Biochemist: How does our starting nanobody sit on its target, an aminopeptidase? Numbering runs sequentially along each chain.

Target: MADYGLMEYQREEGRIILTTPRFDYDSFPELGDKLVKTLSASVVEKQWDADIHSWLIDFEGCQLFLKSEHYSESVWLEVLNKDENQEELDYLAGLFEKGFDAI

Starting nanobody: EVQLVESGGGLVQPGGSLTLSCAASGFTSDIFHFAWYRQAPGKKRELVAGIETETYRTYMDSVKGRFTISRDNAKNSVYLQMNSLRAEDTAVYYCATFAFEGRKLEKVWGQGTLVTVSS

Folding the sequences together gives this model.
Amino acid sequence: MADYGLMEYQREEGRIILTTPRFDYDSFPELGDKLVKTLSASVVEKQWDADIHSWLIDFEGCQLFLKSEHYSESVWLEVLNKDENQEELDYLAGLFEKGFDAI
Amino acid sequence: EVQLVESGGGLVQPGGSLTLSCAASGFTSDIFHFAWYRQAPGKKRELVAGIETETYRTYMDSVKGRFTISRDNAKNSVYLQMNSLRAEDTAVYYCATFAFEGRKLEKVWGQGTLVTVSS
């Protein structure tokens, strides 16, 4: 089973729900950093509040949120604006649908 | 073995034009995305343009209206037409894509082609 995969592509909502290795609130930053590096992306800003990490990342000029919530063990990508970056999200969903391992 | 080979770089006057080419080999299926990056001396590599389908293209702000990315799927090739070139466009240009080797996702880069814009 690949380390990163697609759980659900919620295209109209602008979200890609991922499958990932297990994590908790404290271990998510390591998982997140590895995912961003594997995608050759960069972290623009990291925010966290209560149970949620919310990172602004830059994937090939497209800014997206990478979010996690540890009680549900959920990780997802989310567009900043539902009217933009839909083809970039389609492309990313395709990568996760094939699935790939952490570097 | 997956490879990308750029060509078409050279010396050109400001206001001139140049076409870069990138030939892909060793891929087993359709390449969904190509991108051109550039790196000037002392600067970080930056995205210049990307193409996913023949109808979807992205460009950095400073090249919009001057550069055009296109692809030829029959030749597994991507092109960058550069018009109205400026000194700030001087850089090594790289084409890039992702390739899968099993479950390993890798970003594949060409060796680069130098573009110099100088009078």
């Amino acid at each position: 089973m690949a380390d990163y995969g697609l759980m659900e592509y919620q295209r109209e909502e602008g979200r890609i729900i991922l499958t990932t290795p297990r994590f908790d609130y404290d271990s998510f930053p390591e998982l997140g950093d590895k995912l961003v590096k594997t995608l050759s992306a960069s972290v623009v800003e990291k925010q966290w509040d209560a149970d949620i990490h919310s990172w602004l990342i830059d994937f090939e000029g497209c800014q997206l949120f990478l979010k996690s919530e540890h009680y549900s063990e959920s990780v997802w990508l989310e567009v900043l604006n539902k009217d933009e970056n839909q083809e970039e999200l389609d492309y990313l969903a395709g990568l996760f649908e094939k699935g790939f391992d952490a570097i | 073995e997956v490879q990308l080979v750029e060509s078409g770089g050279g010396l050109v006057q400001p206001g001139g034009s140049l076409t870069l080419s990138c030939a892909a080999s060793g891929f087993t299926s359709d390449i969904f995305h190509f991108a051109w990056y550039r790196q000037a001396p002392g600067k970080k590599r930056e995205l210049v343009a990307g193409i996913e389908t023949e109808t979807y293209r992205t460009y950095m702000d400073s090249v919009k209206g001057r550069f055009t990315i296109s692809r030829d799927n029959a030749k597994n090739s991507v092109y960058l037409q550069m018009n109205s070139l400026r000194a700030e466009d001087t850089a090594v240009y790289y084409c890039a894509t992702f390739a899968f080797e099993g479950r390993k996702l890798e970003k594949v880069w060409g060796q680069g082609t130098l573009v110099t814009v100088s009078s």

Structural biologist: Every structure and binding outcome here is computed, not measured. Binder H33, L47 and K107 meet target E60, while binder F98 lies against target L39, F59 and Y91. Further along CDR3, F100 and L105 cover target L95 and F100, and binder R103 pairs with target D101.

Biochemist: What does E52M/F98V/R103D/K107S do to the binder?

Structural biologist: It ranks far worse than the start. It shrinks the aromatic at 98 and removes the positive charges facing target D101 and E60. No reliable pose emerges, and no single mutation can be blamed.

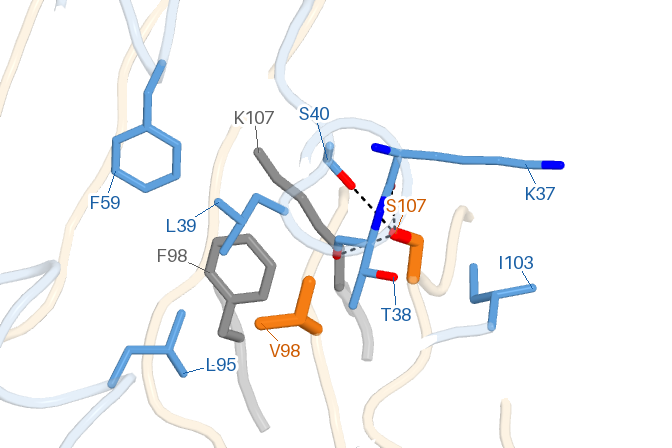
F98V and K107S near target L39, S40 and F59, with old side chains gray, new ones orange and target residues blue. The close-ups each come from a single predicted structure, whose polar contacts are dashed; a bond that most other predictions lack is treated as absent in the text.

Biochemist: And K107E alone?

Structural biologist: It is predicted to impair binding severely. The lysine forms a salt bridge with target E60, so a glutamate plausibly brings repulsion, though the mutant's placement is uncertain.

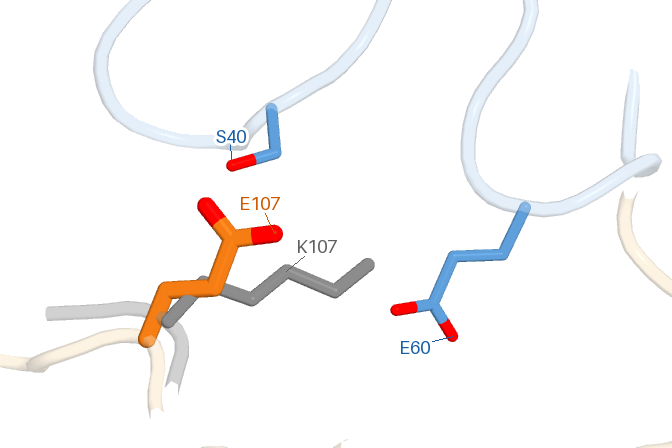
K107E laid onto the earlier pose, beside target S40 and E60.

Biochemist: How about H33N/E52V/F98W/F100D?

Structural biologist: The calculation strongly disfavors it and settles on no pose. The first three mutations alter residues touching target Y91, and the fourth puts an acid where a ring covers target L95 and F100.

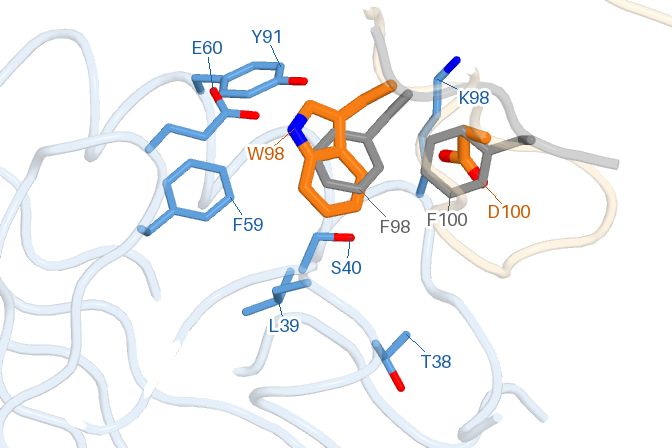
F98W and F100D laid onto the earlier pose, with target L39, F59, Y91 and K98.

Biochemist: What about S29T/F32Y/R103K/L105Y?

Structural biologist: It is far inferior by the score, with no dependable pose. S29 and F32 in CDR1 only graze the target, so I suspect the better engaged CDR3 positions, 103 and 105.

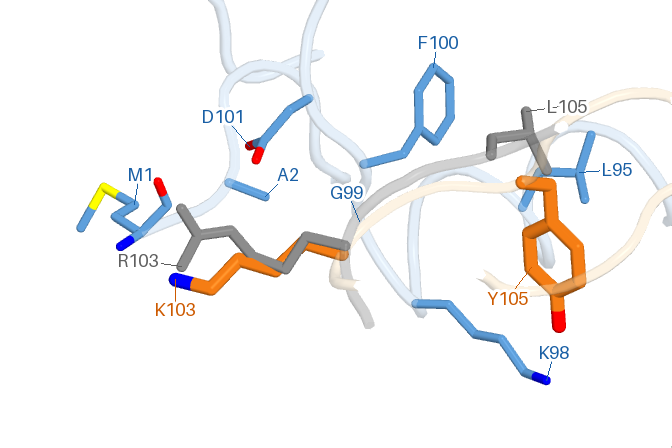
L105Y and R103K laid onto the earlier pose, near target L95, F100 and D101.

Biochemist: And T58K/F98R?

Structural biologist: This pair is predicted to boost binding and becomes the current lead. In CDR2, T58 only brushes target E88, whereas K58 forms a salt bridge with it and hydrogen-bonds to the target's E60 backbone. Binder R98 gives up packing against target Y91 but keeps F59, bridges to E60 and hydrogen-bonds to the L39 backbone. Both cations appear to suit this acidic patch.

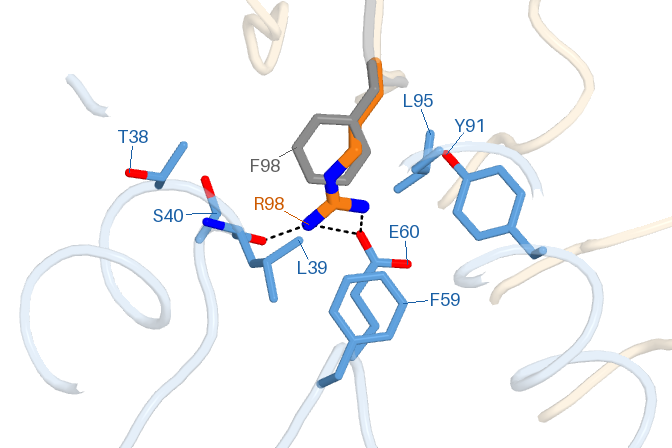
F98R among target L39, F59, E60 and Y91.

Biochemist: What does R98T do?

Structural biologist: It ranks worse than the current lead. Threonine scarcely reaches target E60 and Y91, losing the salt bridge and backbone hydrogen bond. That suggests arginine's length and charge matter here.

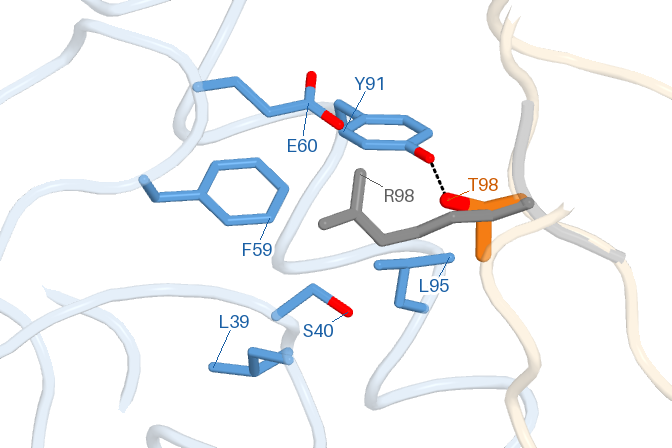
R98T near target L39, E60 and Y91.

Biochemist: How does F100L/R103G fare?

Structural biologist: It is predicted to diminish binding sharply. The pose is unresolved, but leucine offers less surface to target L95 and K98, while glycine cannot form a salt bridge with target D101 and may loosen CDR3.

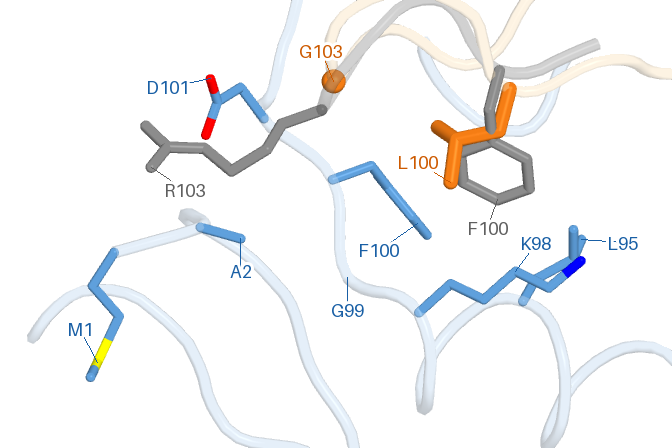
R103G and F100L near target L95, K98 and D101.

Biochemist: And H33Y/R98V/R103W/K107Q?

Structural biologist: It ranks far worse and cannot be placed reliably. It removes the cations pairing with target E60 and D101, a likely cost against an acidic surface.

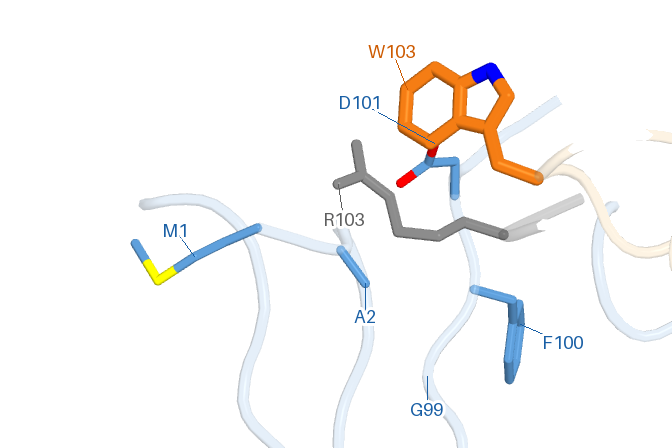
R103W laid onto the earlier pose, beside target M1, A2 and D101.

Biochemist: What of Y56F/K58Q/R98K/L105Y?

Structural biologist: The calculation heavily disfavors it. The hydroxyl and charge that engage target E88 disappear, the cation at 98 shortens, and 105 grows bulkier. Without a trustworthy pose, I cannot separate these effects.

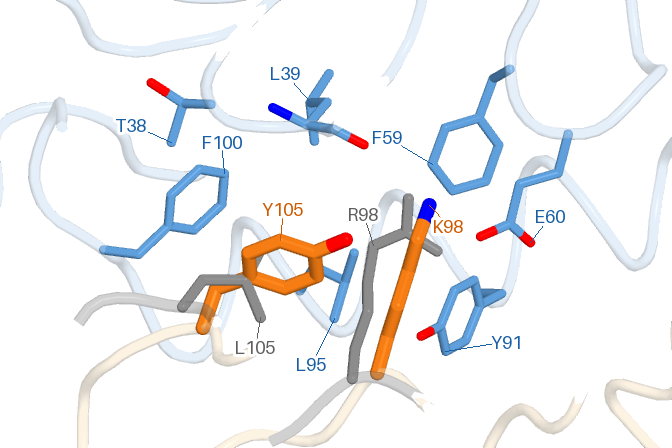
R98K and L105Y laid onto the earlier pose, near target L39, E60 and L95.

Biochemist: And L105F by itself?

Structural biologist: It is far inferior by the score. Leucine nestles against target L95 and F100, whereas phenylalanine yields no convincing pose. Both are hydrophobic, so shape is probably the issue, consistent with the mutants containing L105Y.

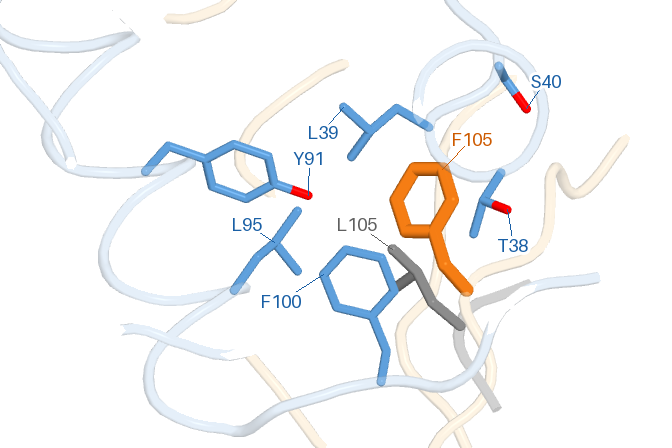
L105F among target L39, L95 and F100.

Biochemist: What about E106L?

Structural biologist: It ranks better and joins the current lead. Neither side chain at this CDR3 position steadily touches the target. Elsewhere, binder R98 gains packing and a hydrogen bond with target Y91, while binder L47, E52 and Y56 lose some contact with target E60 or E88. The effect seems indirect, perhaps through reduced negative charge.

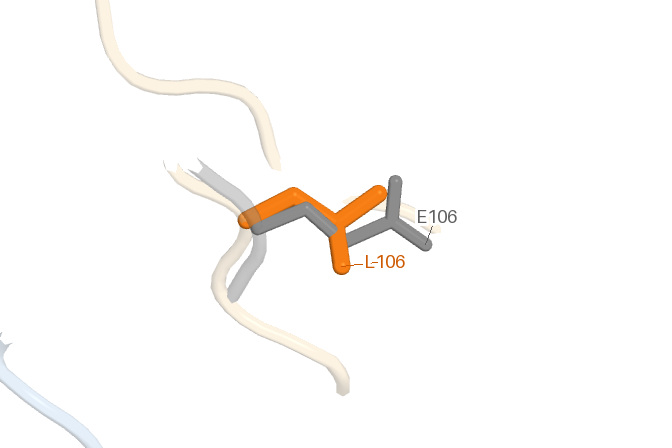
E106L, with no target residue close enough to be drawn.

Biochemist: How does H33S/K58T/F100L/R103G compare?

Structural biologist: It is predicted to impair binding greatly, leaving no clear pose. Every mutation trims a contacting side chain, so support probably erodes around target E60, E88, L95 and D101 together.

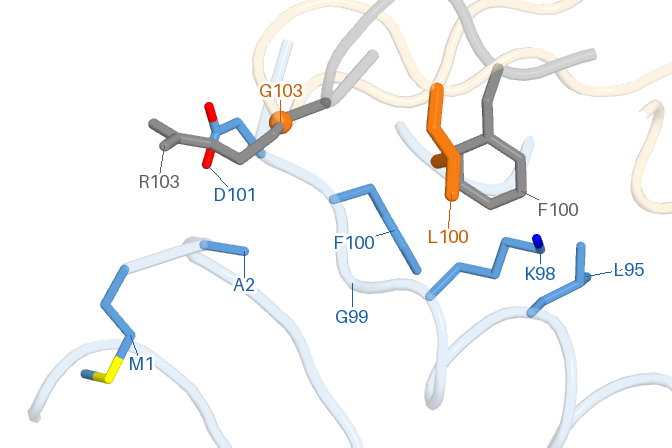
R103G and F100L beside target L95, F100 and D101.

Biochemist: And H33F/T53S/Y56L/F100Y?

Structural biologist: It ranks far worse. Binder F33 loses histidine's hydrogen bond to target E60, and S53 hardly reaches target E87, though L56 still packs there. Binder Y100 gains a hydrogen bond to the target's L95 backbone but loses contact with its F100. The losses may outweigh that gain.

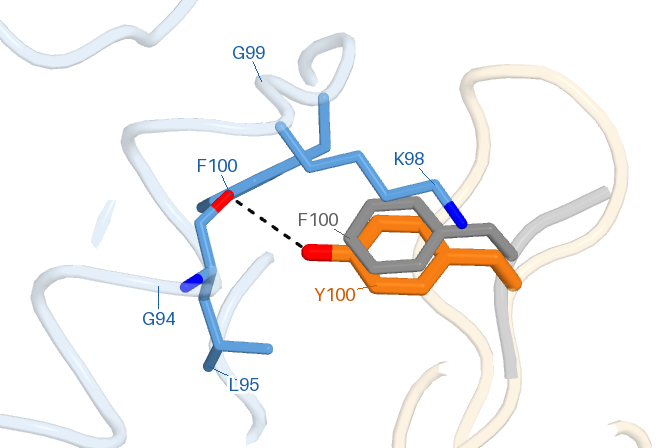
F100Y near target L95, K98 and F100.

Biochemist: What does F100V do alone?

Structural biologist: It is predicted to diminish binding. Valine keeps target K98 and F100 but misses L95, and binder K58 and R98 lose hydrogen bonds elsewhere. The phenyl ring apparently spans this patch better.

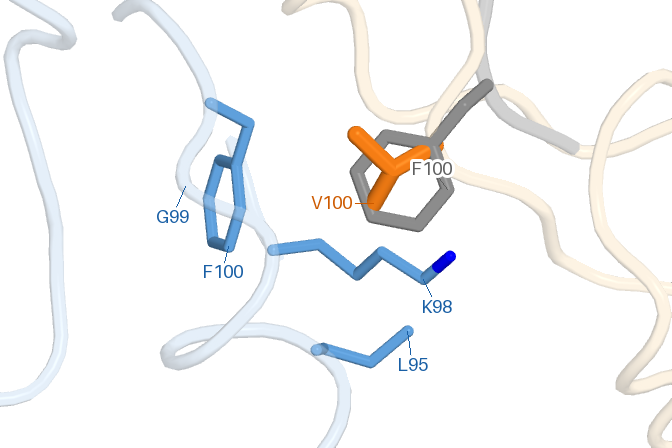
F100V beside target L95, K98 and F100.

Biochemist: How about H33G/F34W/E52F/R57T?

Structural biologist: The calculation favors it, making it the current lead. Binder E52 sits near the like charges of target E60 and E88, whereas F52 rests against target Y91. G33 gives up histidine's contacts, but neighboring F32 gains a backbone hydrogen bond to target Y91 and packing against G94 and L95. Binder W34 and T57 make no steady contact, and L105 leaves target L95. Less repulsion and a resettled CDR1 could both contribute.

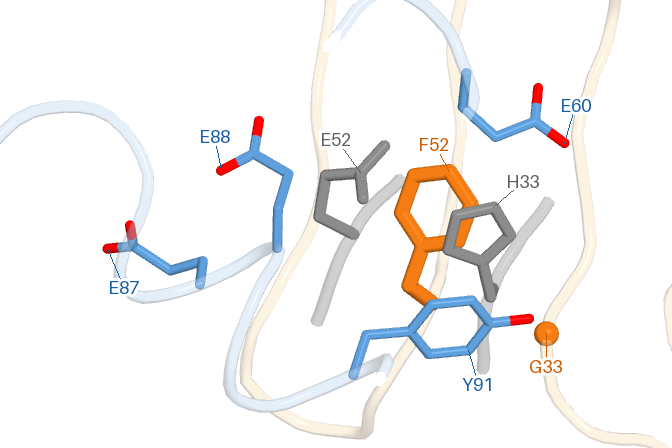
E52F and H33G near target E60, E88 and Y91.

Biochemist: And D30Y?

Structural biologist: It is inferior by the score. In CDR1, tyrosine still lies against target K98 but loses aspartate's salt bridge, suggesting that the charge matters.

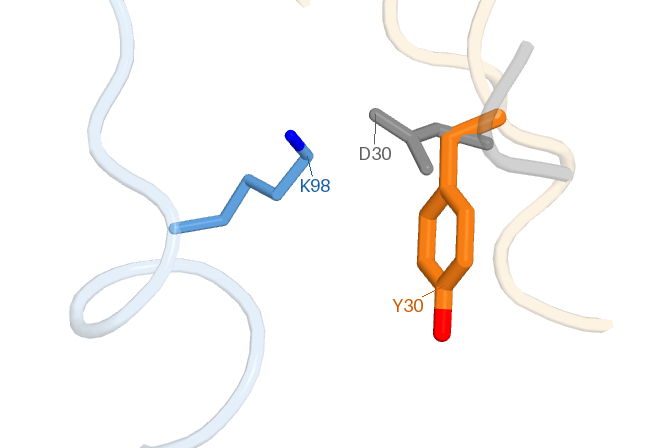
D30Y beside target K98.

Biochemist: What about Y56K/R103N?

Structural biologist: It ranks far worse. Binder K56 keeps target E87 but loses tyrosine's packing and hydrogen bond with E88. Binder N103 retains the backbone pairing with target D101, yet loses the salt bridge and the contacts with M1 and A2. Either mutation could be responsible.

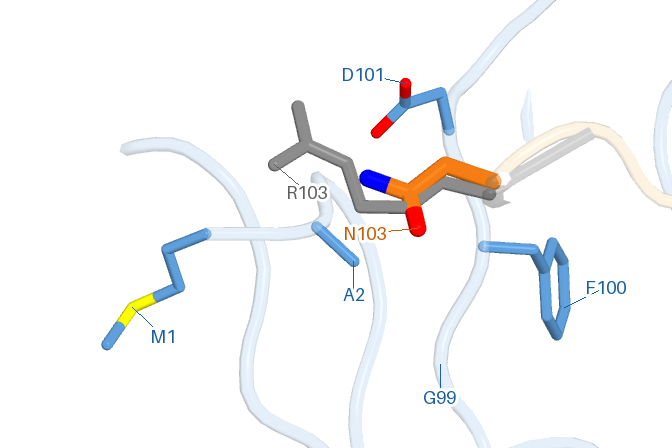
R103N near target M1, A2 and D101.

Biochemist: Which design is best overall?

Structural biologist: The one carrying H33G/F34W/E52F/R57T/T58K/F98R/E106L, which ranks far better than the start and has a confidently predicted interface.

Final nanobody: EVQLVESGGGLVQPGGSLTLSCAASGFTSDIFGWAWYRQAPGKKRELVAGIFTETYTKYMDSVKGRFTISRDNAKNSVYLQMNSLRAEDTAVYYCATRAFEGRKLLKVWGQGTLVTVSS

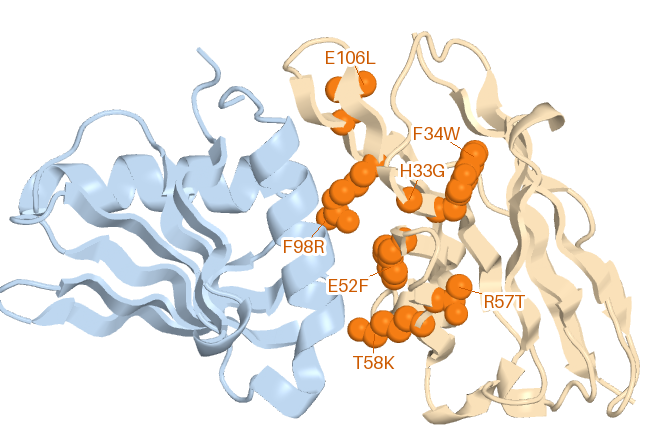
The final complex, with the target pale blue, the binder pale orange and side chains that differ from the start as orange spheres.

Biochemist: So what does this target want from a binder?

Structural biologist: The predictions favor matched charges around a hydrophobic patch. Binder R98 and K107 pair with target E60, binder R103 with target D101, and binder D30 with target K98. Aromatics at binder 32, 52, 56 and 100 cover the target helix from E87 to K98, with leucine at 105 against target F100. The predictions argue against an acid facing target E60, shortening the binder's arginines at 98 or 103, shrinking its F100, or putting an aromatic ring at 105.